Nanobody recognition of a Weissella restriction endonuclease S subunit

The target is subunit S of a restriction endonuclease from Weissella, possibly a single domain of it. The site combines loops rich in charged residues with neighbouring strands and a helix bearing basic side chains.

Target sequence: MQLGDLMTFKSGEVVTRLAQRSPLKTASGDFRLYDMSVFASESGEAGRNDEPRYLDMADGLVPMPADSVVLAIVGGRMTLSKGVDSDRKPYILDSNFSWIQTDETRLDAGYLVYWFNESADAKRLIHAAVTGTTMPKLSLKSITEFEINLPPIKVQQKIGRLYQLMRQRRQLIQRREQLFTELTLASLADATHKEKK

Starting nanobody (VHH): QVKLEESGGGLVQAGRSLRLSCAASEHIESVSRLGWFRQAPGKERESVAVILTETDSTSYADSVKGRFTISRDNAKKTLYLQMNSLKPEDTAVYYCAARPSIFTEWGSWGQGTQVTVSS

Co-folded model of the target and the binder:
């Protein structure tokens, strides 16, 4: 069973084409541009804290649907996404990303994310797809052609749920470690000032 | 949390149609997905149809494609399953359920409504 038969998907546009439809802004806008810092935040992975970029609504700008899977083609990783940022602004994807919605009668979204990111089968397929070409680059087309054997949907749902709980726990731990570091450094900075107690 | 209640089941002759309804306690657009499921005697519960509330995108099990249609009416807070060309193998207890987001499990299961298809 090929992965593409189990999902609907669309890649984002190149940023320069998006900017032609609506100028990129840094303060606010109707949509937020989805970048690697957003992906890292949603996946619980380490990433850069890049300044947010926005676009106002315009003809031809279509945000990704809420509650989607996001594929980052560079790095070959997936995450679940609510489809909106903390200010409830929908995301616009650029060409580094694609959104995916699964046929939930057969493929659980959380299971897809687990399978793609962690399974030995997916790792072998990704490796074969990039080493067998003159362009060692993973493509959405190659991913849609991956053969997958699925467990029963109930098993998929349990695995997907557990994987997402693991990711949420990792995000909370990272947030706690960041706060601890900030407080410790502030305390050390205070300790270097002789005029303070 | 949304509460769901199924209705419209019954005994029906093969080849005929039946329409199931699922009444919700809250606005149904507040959840990410709504779905119909069924459980035949001695079998595990299976997915029948799913609708995404944002886009009205639909998915169907292969066994019901072309025969069943999922739909909803936000004003009436109701999910529907139109079942045409019914077969004896469609005999099952039918449930509706909601998935608040893809980060959660399917839930808000009702008591179910029995559909029996005679040959």
């Amino acid at each position: 069973m090929q992965l593409g038969d189990l999902m609907t998907f669309k890649s984002g546009e190149v940023v320069t084409r998006l900017a032609q439809r609506s100028p990129l802004k840094t303060a606010s806008g109707d949509f937020r541009l989805y970048d690697m810092s957003v992906f890292a935040s949603e996946s619980g992975e380490a990433g850069r804290n890049d300044e947010p970029r926005y676009l106002d609504m315009a003809d031809g700008l279509v945000p990704m649907p809420a509650d989607s899977v996001v594929l980052a083609i560079v790095g070959g990783r997936m995450t679940l996404s609510k489809g909106v940022d903390s200010d409830r602004k929908p995301y616009i994807l650029d060409s580094n990303f694609s959104w995916i919605q699964t046929d939930e009668t057969r493929l659980d979204a959380g299971y897809l994310v687990y399978w793609f990111n962690e399974s030995a089968d997916a790792k072998r397929l990704i490796h074969a797809a990039v080493t067998g070409t003159t362009m060692p680059k993973l493509s959405l087309k190659s991913i849609t052609e991956f053969e997958i054997n699925l467990p029963p949907i109930k098993v998929q749902q349990k695995i997907g749920r557990l994987y997402q709980l693991m990711r949420q726990r990792r995000q909370l731990i990272q947030r706690r470690e960041q706060l601890f570091t900030e407080l410790t450094l502030a305390s050390l900075a205070d300790a270097t000032h002789k005029e303070k107690k | 949390q949304v509460k769901l209640e199924e209705s419209g089941g019954g005994l029906v002759q093969a080849g005929r149609s039946l329409r199931l309804s699922c009444a919700a306690s809250e606005h149904i657009e507040s959840v990410s997905r709504l779905g119909w499921f069924r459980q035949a005697p001695g079998k595990e519960r299976e997915s029948v149809a799913v609708i995404l509330t944002e886009t009205d995108s639909t998915s169907y099990a292969d066994s019901v494609k072309g025969r069943f249609t999922i739909s909803r009416d936000n004003a009436k807070k109701t999910l529907y399953l139109q079942m045409n060309s019914l077969k004896p193998e469609d005999t099952a207890v039918y449930y509706c359920a909601a998935r608040p987001s893809i980060f959660t499990e399917w839930g808000s299961w009702g008591q179910g409504t029995q559909v029996t298809v005679s040959s």

All structures and outcomes here are computed, and none has been measured. Numbering runs sequentially along each chain and follows no antibody scheme. Mutations are always in the nanobody, and each round is built on, and compared with, the best design so far.

Round 1. S101L and T104I place larger, hydrophobic side chains in CDR3, where Ser101 grazes target Asp67 and Thr104 grazes target Arg161. Predicted affinity is far lower, and both are dropped. No reliable binding pose emerges. Nonpolar bulk may be unwelcome beside these charges, though either mutation could be responsible.

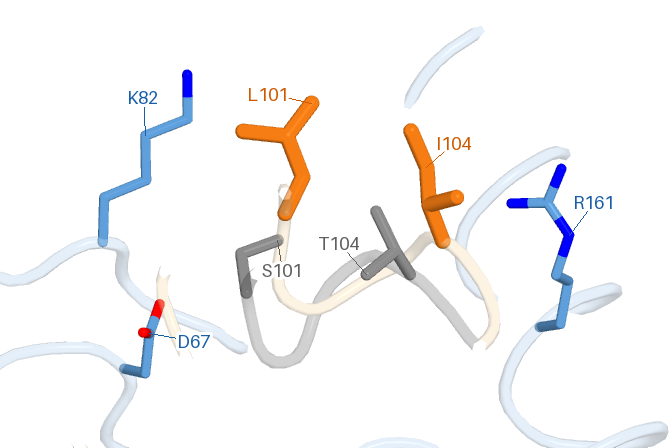
S101L and T104I near target Asp67, Lys82 and Arg161, with old side chains gray, new ones orange and target residues blue. In every panel, a dashed line is a polar contact in that particular model; the text counts only contacts that most of the models share.

Round 2. L52Y alters a CDR2 leucine resting on target Gln101, and E105D shortens a CDR3 glutamate lying against target Arg161. Predicted affinity is higher, and both mutations are kept. Tyr52 retains the Gln101 contact, reaches target Pro65 and hydrogen-bonds to the backbone of target Ala66, while Asp105 forms a salt bridge with Arg161. A ring that can both pack and hydrogen-bond plausibly suits this partly polar surface, but the credit cannot be divided.

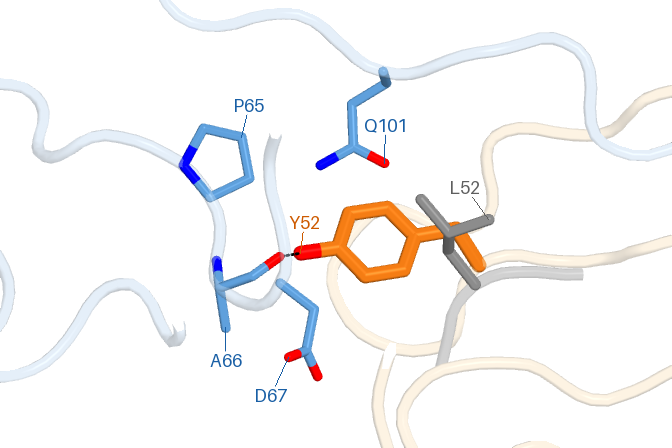
L52Y with target Pro65, Ala66, Asp67 and Gln101.

Round 3. Y52F removes the hydroxyl from the tyrosine that touches target Pro65, Ala66 and Gln101. F103L replaces a CDR3 ring lying across target Leu80, Ser81, Lys82 and Gln164. The pair gives much lower predicted affinity and is set aside. Phe52 makes no hydrogen bond, and Leu103 loses Ser81 and Gln164. Either the missing hydroxyl or the smaller packing surface could account for the drop.

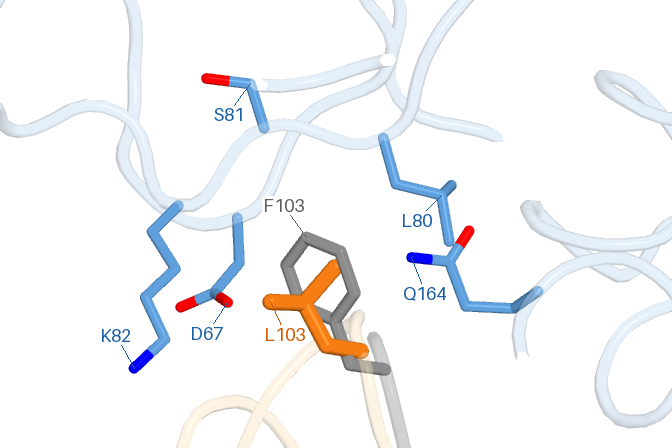
F103L with target Leu80, Ser81, Lys82 and Gln164.

Round 4. F103I puts a branched side chain in place of that same ring, and W106M replaces a CDR3 tryptophan that only brushes target Glu104 and Gln157. Predicted affinity falls steeply, so neither stays. The complex cannot be modelled with confidence. Removing two aromatic residues may cost both target packing and support for the loop.

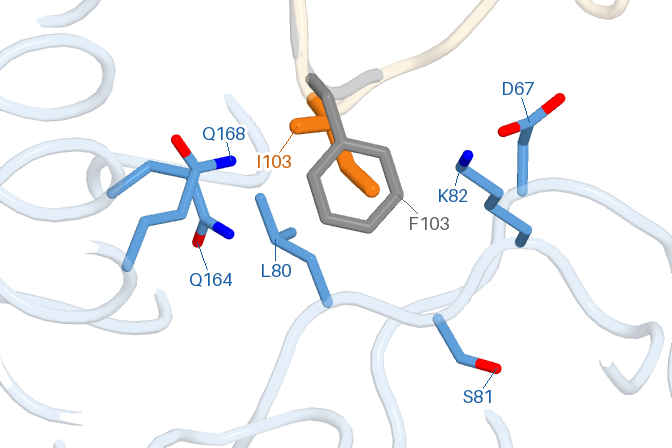
F103I with target Leu80, Ser81, Lys82 and Gln164.

Round 5. S57I enlarges a CDR2 serine that has no consistent contact with the target. Predicted affinity is essentially unchanged, and the serine stays. Ile57 reaches target Thr8, and the binder's Thr55 meets target Pro65, but this extra packing appears to add little by itself.

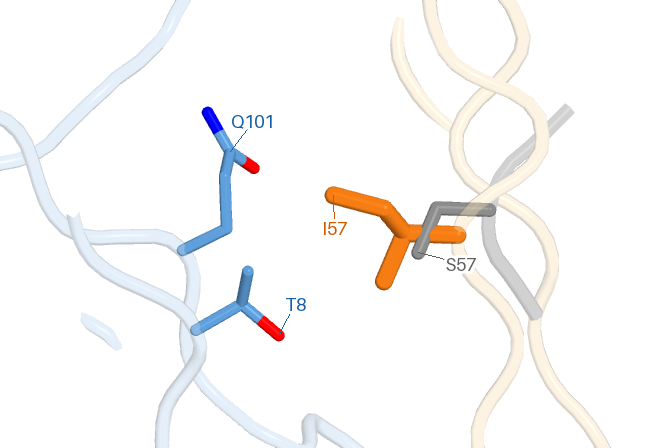
S57I with target Thr8 and Gln101.

Round 6. Y52V and E54F change two CDR2 residues that both touch target Pro65 and hydrogen-bond to the Ala66 backbone. The result is a far lower predicted affinity, and both are discarded. Val52 hardly reaches target Gln101, while Phe54 lies against target Ala66 and Asp67. Both hydrogen bonds are gone, and nonpolar contact apparently does not replace them.

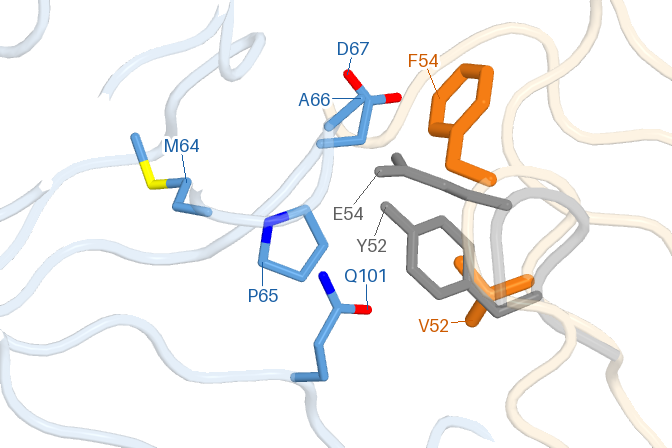
Y52V and E54F with target Pro65, Ala66, Asp67 and Gln101.

Round 7. Y52R exchanges the ring on target Pro65 and Gln101 for a flexible cation, and D105E lengthens the acid paired with target Arg161. Predicted affinity is lower, leaving the best design so far in place. Arg52 hydrogen-bonds to target Gln101 and the Thr102 backbone but leaves Pro65 and Ala66. Glu105 touches Arg161 without a salt bridge. The new hydrogen bonds seem insufficient to offset these losses.

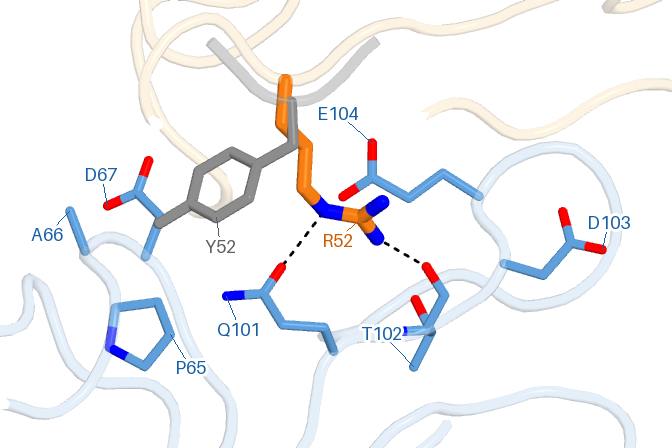
Y52R with target Pro65, Ala66, Gln101 and Thr102.

Round 8. S57I returns at the serine with no steady partner, now with R99K, which changes a CDR3 arginine salt-bridged to target Glu104 and Asp108. Predicted affinity rises, and both are carried forward. Ile57 packs against target Thr8, and Lys99 keeps both bridges. Elsewhere, binder Asp62 pairs with target Arg106, while binder Asp105 loses its bridge to target Arg161. Since S57I alone was neutral, the gain probably comes from lysine or the combination, although the contacts do not show why lysine would be preferred.

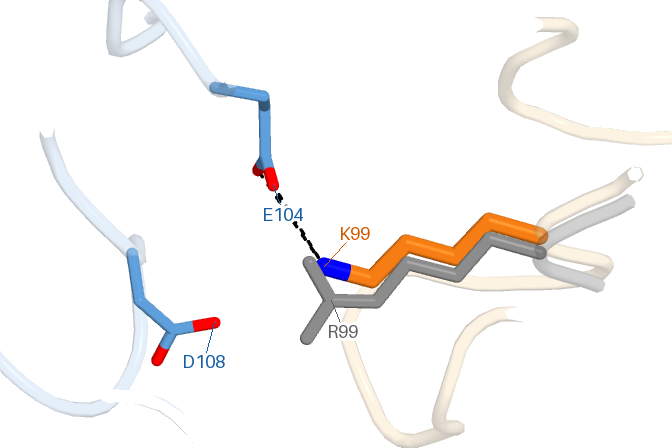
R99K with target Glu104 and Asp108.

Round 9. R33Q neutralizes a CDR1 arginine that salt-bridges target Glu104 and hydrogen-bonds to the Asp67 backbone. S59Q lengthens a CDR2 serine touching target Asp103. Together they make predicted affinity much lower and are not retained. No dependable pose is found. Losing a positive charge beside an acidic loop is a likely cost, but crowding at position 59 may also contribute.

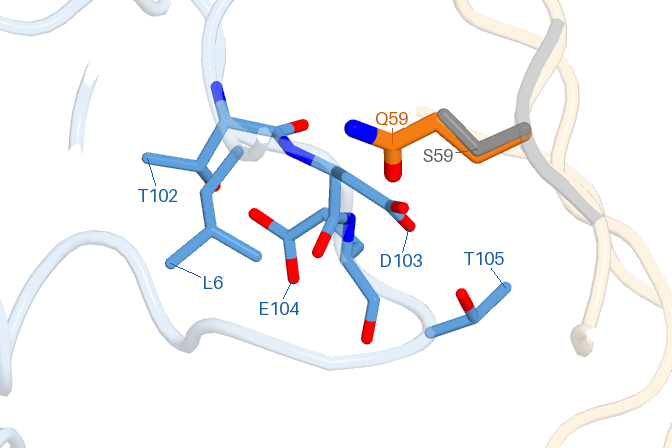
S59Q near target Asp103, Glu104 and Thr105, with the variant laid onto the earlier design's pose.

Round 10. I57V trims the isoleucine on target Thr8, and S59V replaces the serine against target Asp103. Predicted affinity drops sharply, and the pair is rejected. Val57 only skims Thr8, Val59 still touches Asp103, and binder Val50 loses contact with target Glu104. Because position 57 mattered little in round 5, a branched hydrophobe beside the aspartate is the likelier cause, though this is not tested alone.

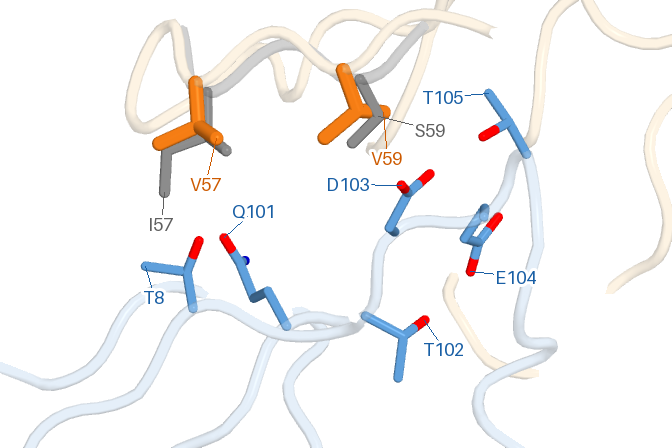
I57V and S59V with target Thr8, Asp103 and Glu104.

Round 11. I102E puts an acid in place of a CDR3 isoleucine nestled against target Asp67, Ser68, Leu80 and Ala109. F103I removes the adjacent ring from target Leu80, Ser81 and Lys82. This variant has far lower predicted affinity and goes no further. Glu102 loses Ser68 and Ala109 and sits near the like charge of target Glu104, while Ile103 makes only glancing contacts. Repulsion and poorer packing probably combine.

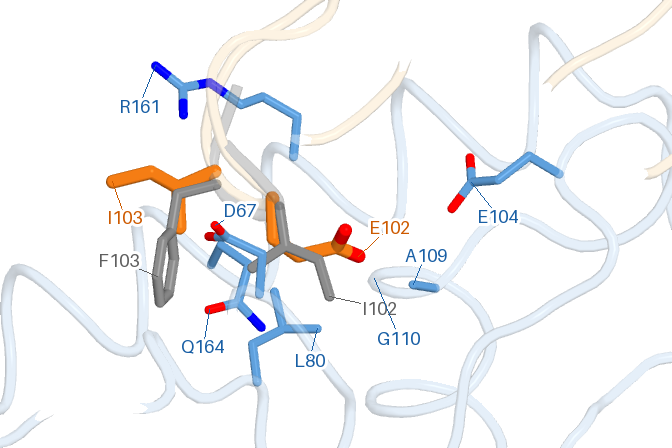
I102E and F103I with target Asp67, Leu80, Glu104 and Ala109.

Round 12. E54S shortens the CDR2 glutamate that touches target Pro65 and hydrogen-bonds to the Ala66 backbone. Predicted affinity is higher, making this the best design so far. Ser54 keeps the backbone bond and adds one to target Gln101. Its neighbours gain too: Tyr52 hydrogen-bonds to target Thr102, Thr55 packs against Gln101, and Ile57 reaches target Trp99. A small, neutral side chain seems to let CDR2 settle more closely, and may also ease repulsion from this acidic region.

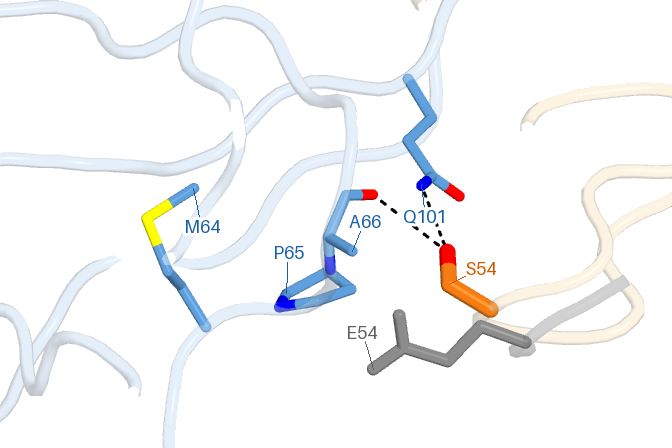
E54S with target Pro65, Ala66 and Gln101.

Round 13. V50I adds one carbon to a CDR2 valine resting on target Glu104. There is no appreciable change in predicted affinity, so valine remains. Ile50 also reaches target Thr105, but binder Tyr52 loses a hydrogen bond to target Thr102 and its contact with Glu104. The gains and losses may cancel.

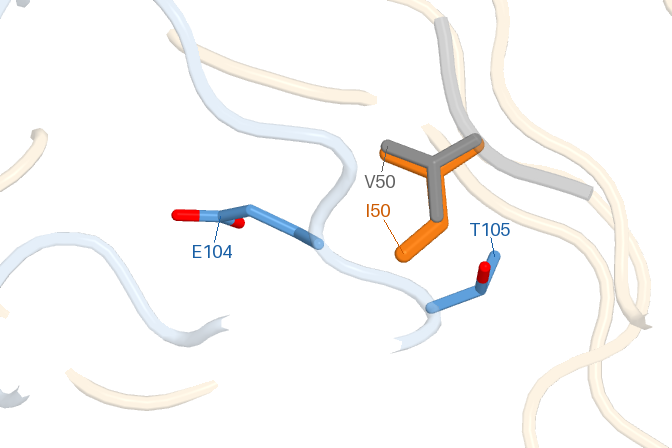
V50I with target Glu104 and Thr105.

Round 14. Y52L and S54E restore two starting residues. Tyr52 currently engages target Gln101, Thr102 and Glu104, and Ser54 hydrogen-bonds to target Ala66 and Gln101. With both reversions predicted affinity is lower, and they are abandoned. Leu52 touches only Gln101, Glu54 makes no bond to it, and binder Thr55 and Ile57 lose their contacts with target Gln101 and Trp99, respectively. This supports the idea that CDR2 works as a closely fitted unit.

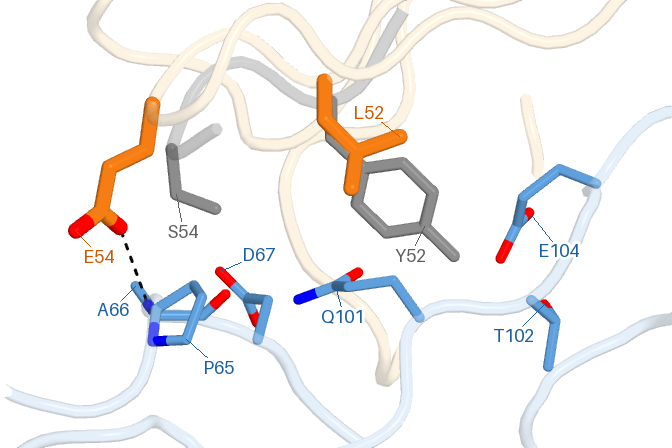
Y52L and S54E with target Ala66, Gln101, Thr102 and Glu104.

Round 15. S59Q again extends the serine on target Asp103, while F103R replaces the ring on target Leu80 and Lys82. Predicted affinity is far lower, and neither is adopted. Gln59 still touches Asp103. Arg103 retains Leu80 and hydrogen-bonds to the backbone of target Glu42 and Leu80, but leaves Lys82, and several CDR2 contacts disappear. A cation may fit poorly in these basic surroundings, or glutamine may displace CDR2.

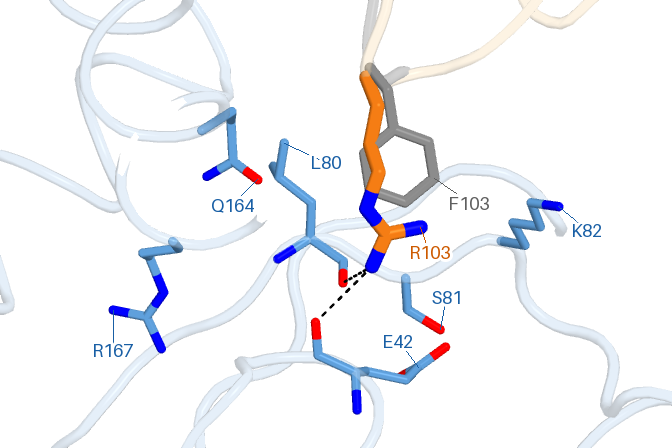
F103R with target Glu42, Leu80, Lys82 and Arg167.

Round 16. I102F introduces a ring where isoleucine packs against target Asp67, Ser68, Leu80 and Ala109 and forms a main-chain hydrogen bond to Asp67. Predicted affinity declines, and isoleucine is retained. Phe102 touches the same residues, but the hydrogen bond is lost, as is the salt bridge from binder Lys99 to target Glu104. The larger side chain probably nudges CDR3 out of position.

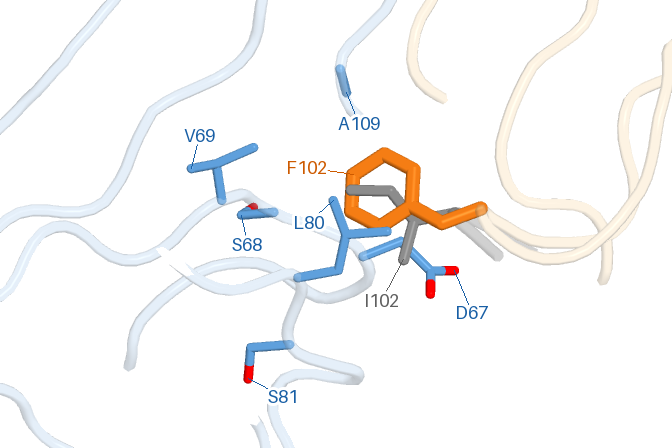
I102F with target Asp67, Ser68, Leu80 and Ala109.

Round 17. S32Q in CDR1 and S101Q in CDR3 lengthen two serines beside target Asp67, the first packed against it and the second in slight contact. Predicted affinity is much lower, and both are rejected. The variant has no convincing pose. As in round 1, there may be too little room around Asp67, even for polar additions.

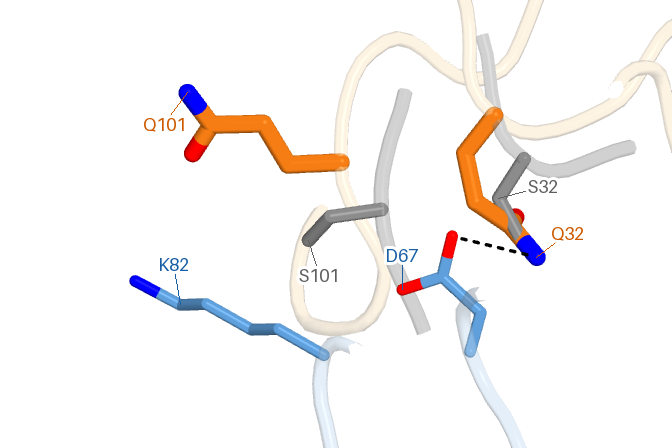
S32Q and S101Q near target Asp67 and Lys82.

The best design overall comes from round 12 and carries L52Y, E54S, S57I, R99K and E105D. Its predicted affinity is far higher than the starting nanobody's, and its interface is modelled with confidence.

Final nanobody: QVKLEESGGGLVQAGRSLRLSCAASEHIESVSRLGWFRQAPGKERESVAVIYTSTDITSYADSVKGRFTISRDNAKKTLYLQMNSLKPEDTAVYYCAAKPSIFTDWGSWGQGTQVTVSS

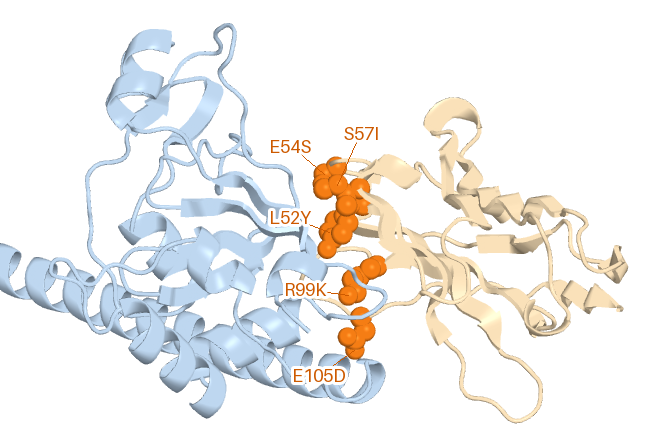
The whole final complex, with the target pale blue, the binder pale orange and side chains that differ from the start as orange spheres.

The predictions favor a binder that meets the target's acidic loop with positive charges: Arg33 against Glu104, and Lys99 against Glu104 and Asp108. In CDR2 they favor Tyr52, able to pack and hydrogen-bond around target Gln101 and Thr102, and a small, polar Ser54 at target Ala66 and Gln101. Ile57 adds packing on target Thr8 and Trp99, although it brought no gain alone. In CDR3 they favor the branched, aliphatic Ile102 against target Asp67, Ser68, Leu80 and Ala109, and the aromatic Phe103 across target Leu80 and Lys82. Asp105 is retained, but its bridge to target Arg161 does not persist.

The predictions argue against an acid or a ring at binder position 102, replacing Tyr52 or Phe103, removing the charge at 33, and enlarging the serines at 32, 59 and 101. Most of these warnings come from paired mutations, so the preferences for serine at 54 over glutamate and isoleucine at 102 over phenylalanine have the most direct support.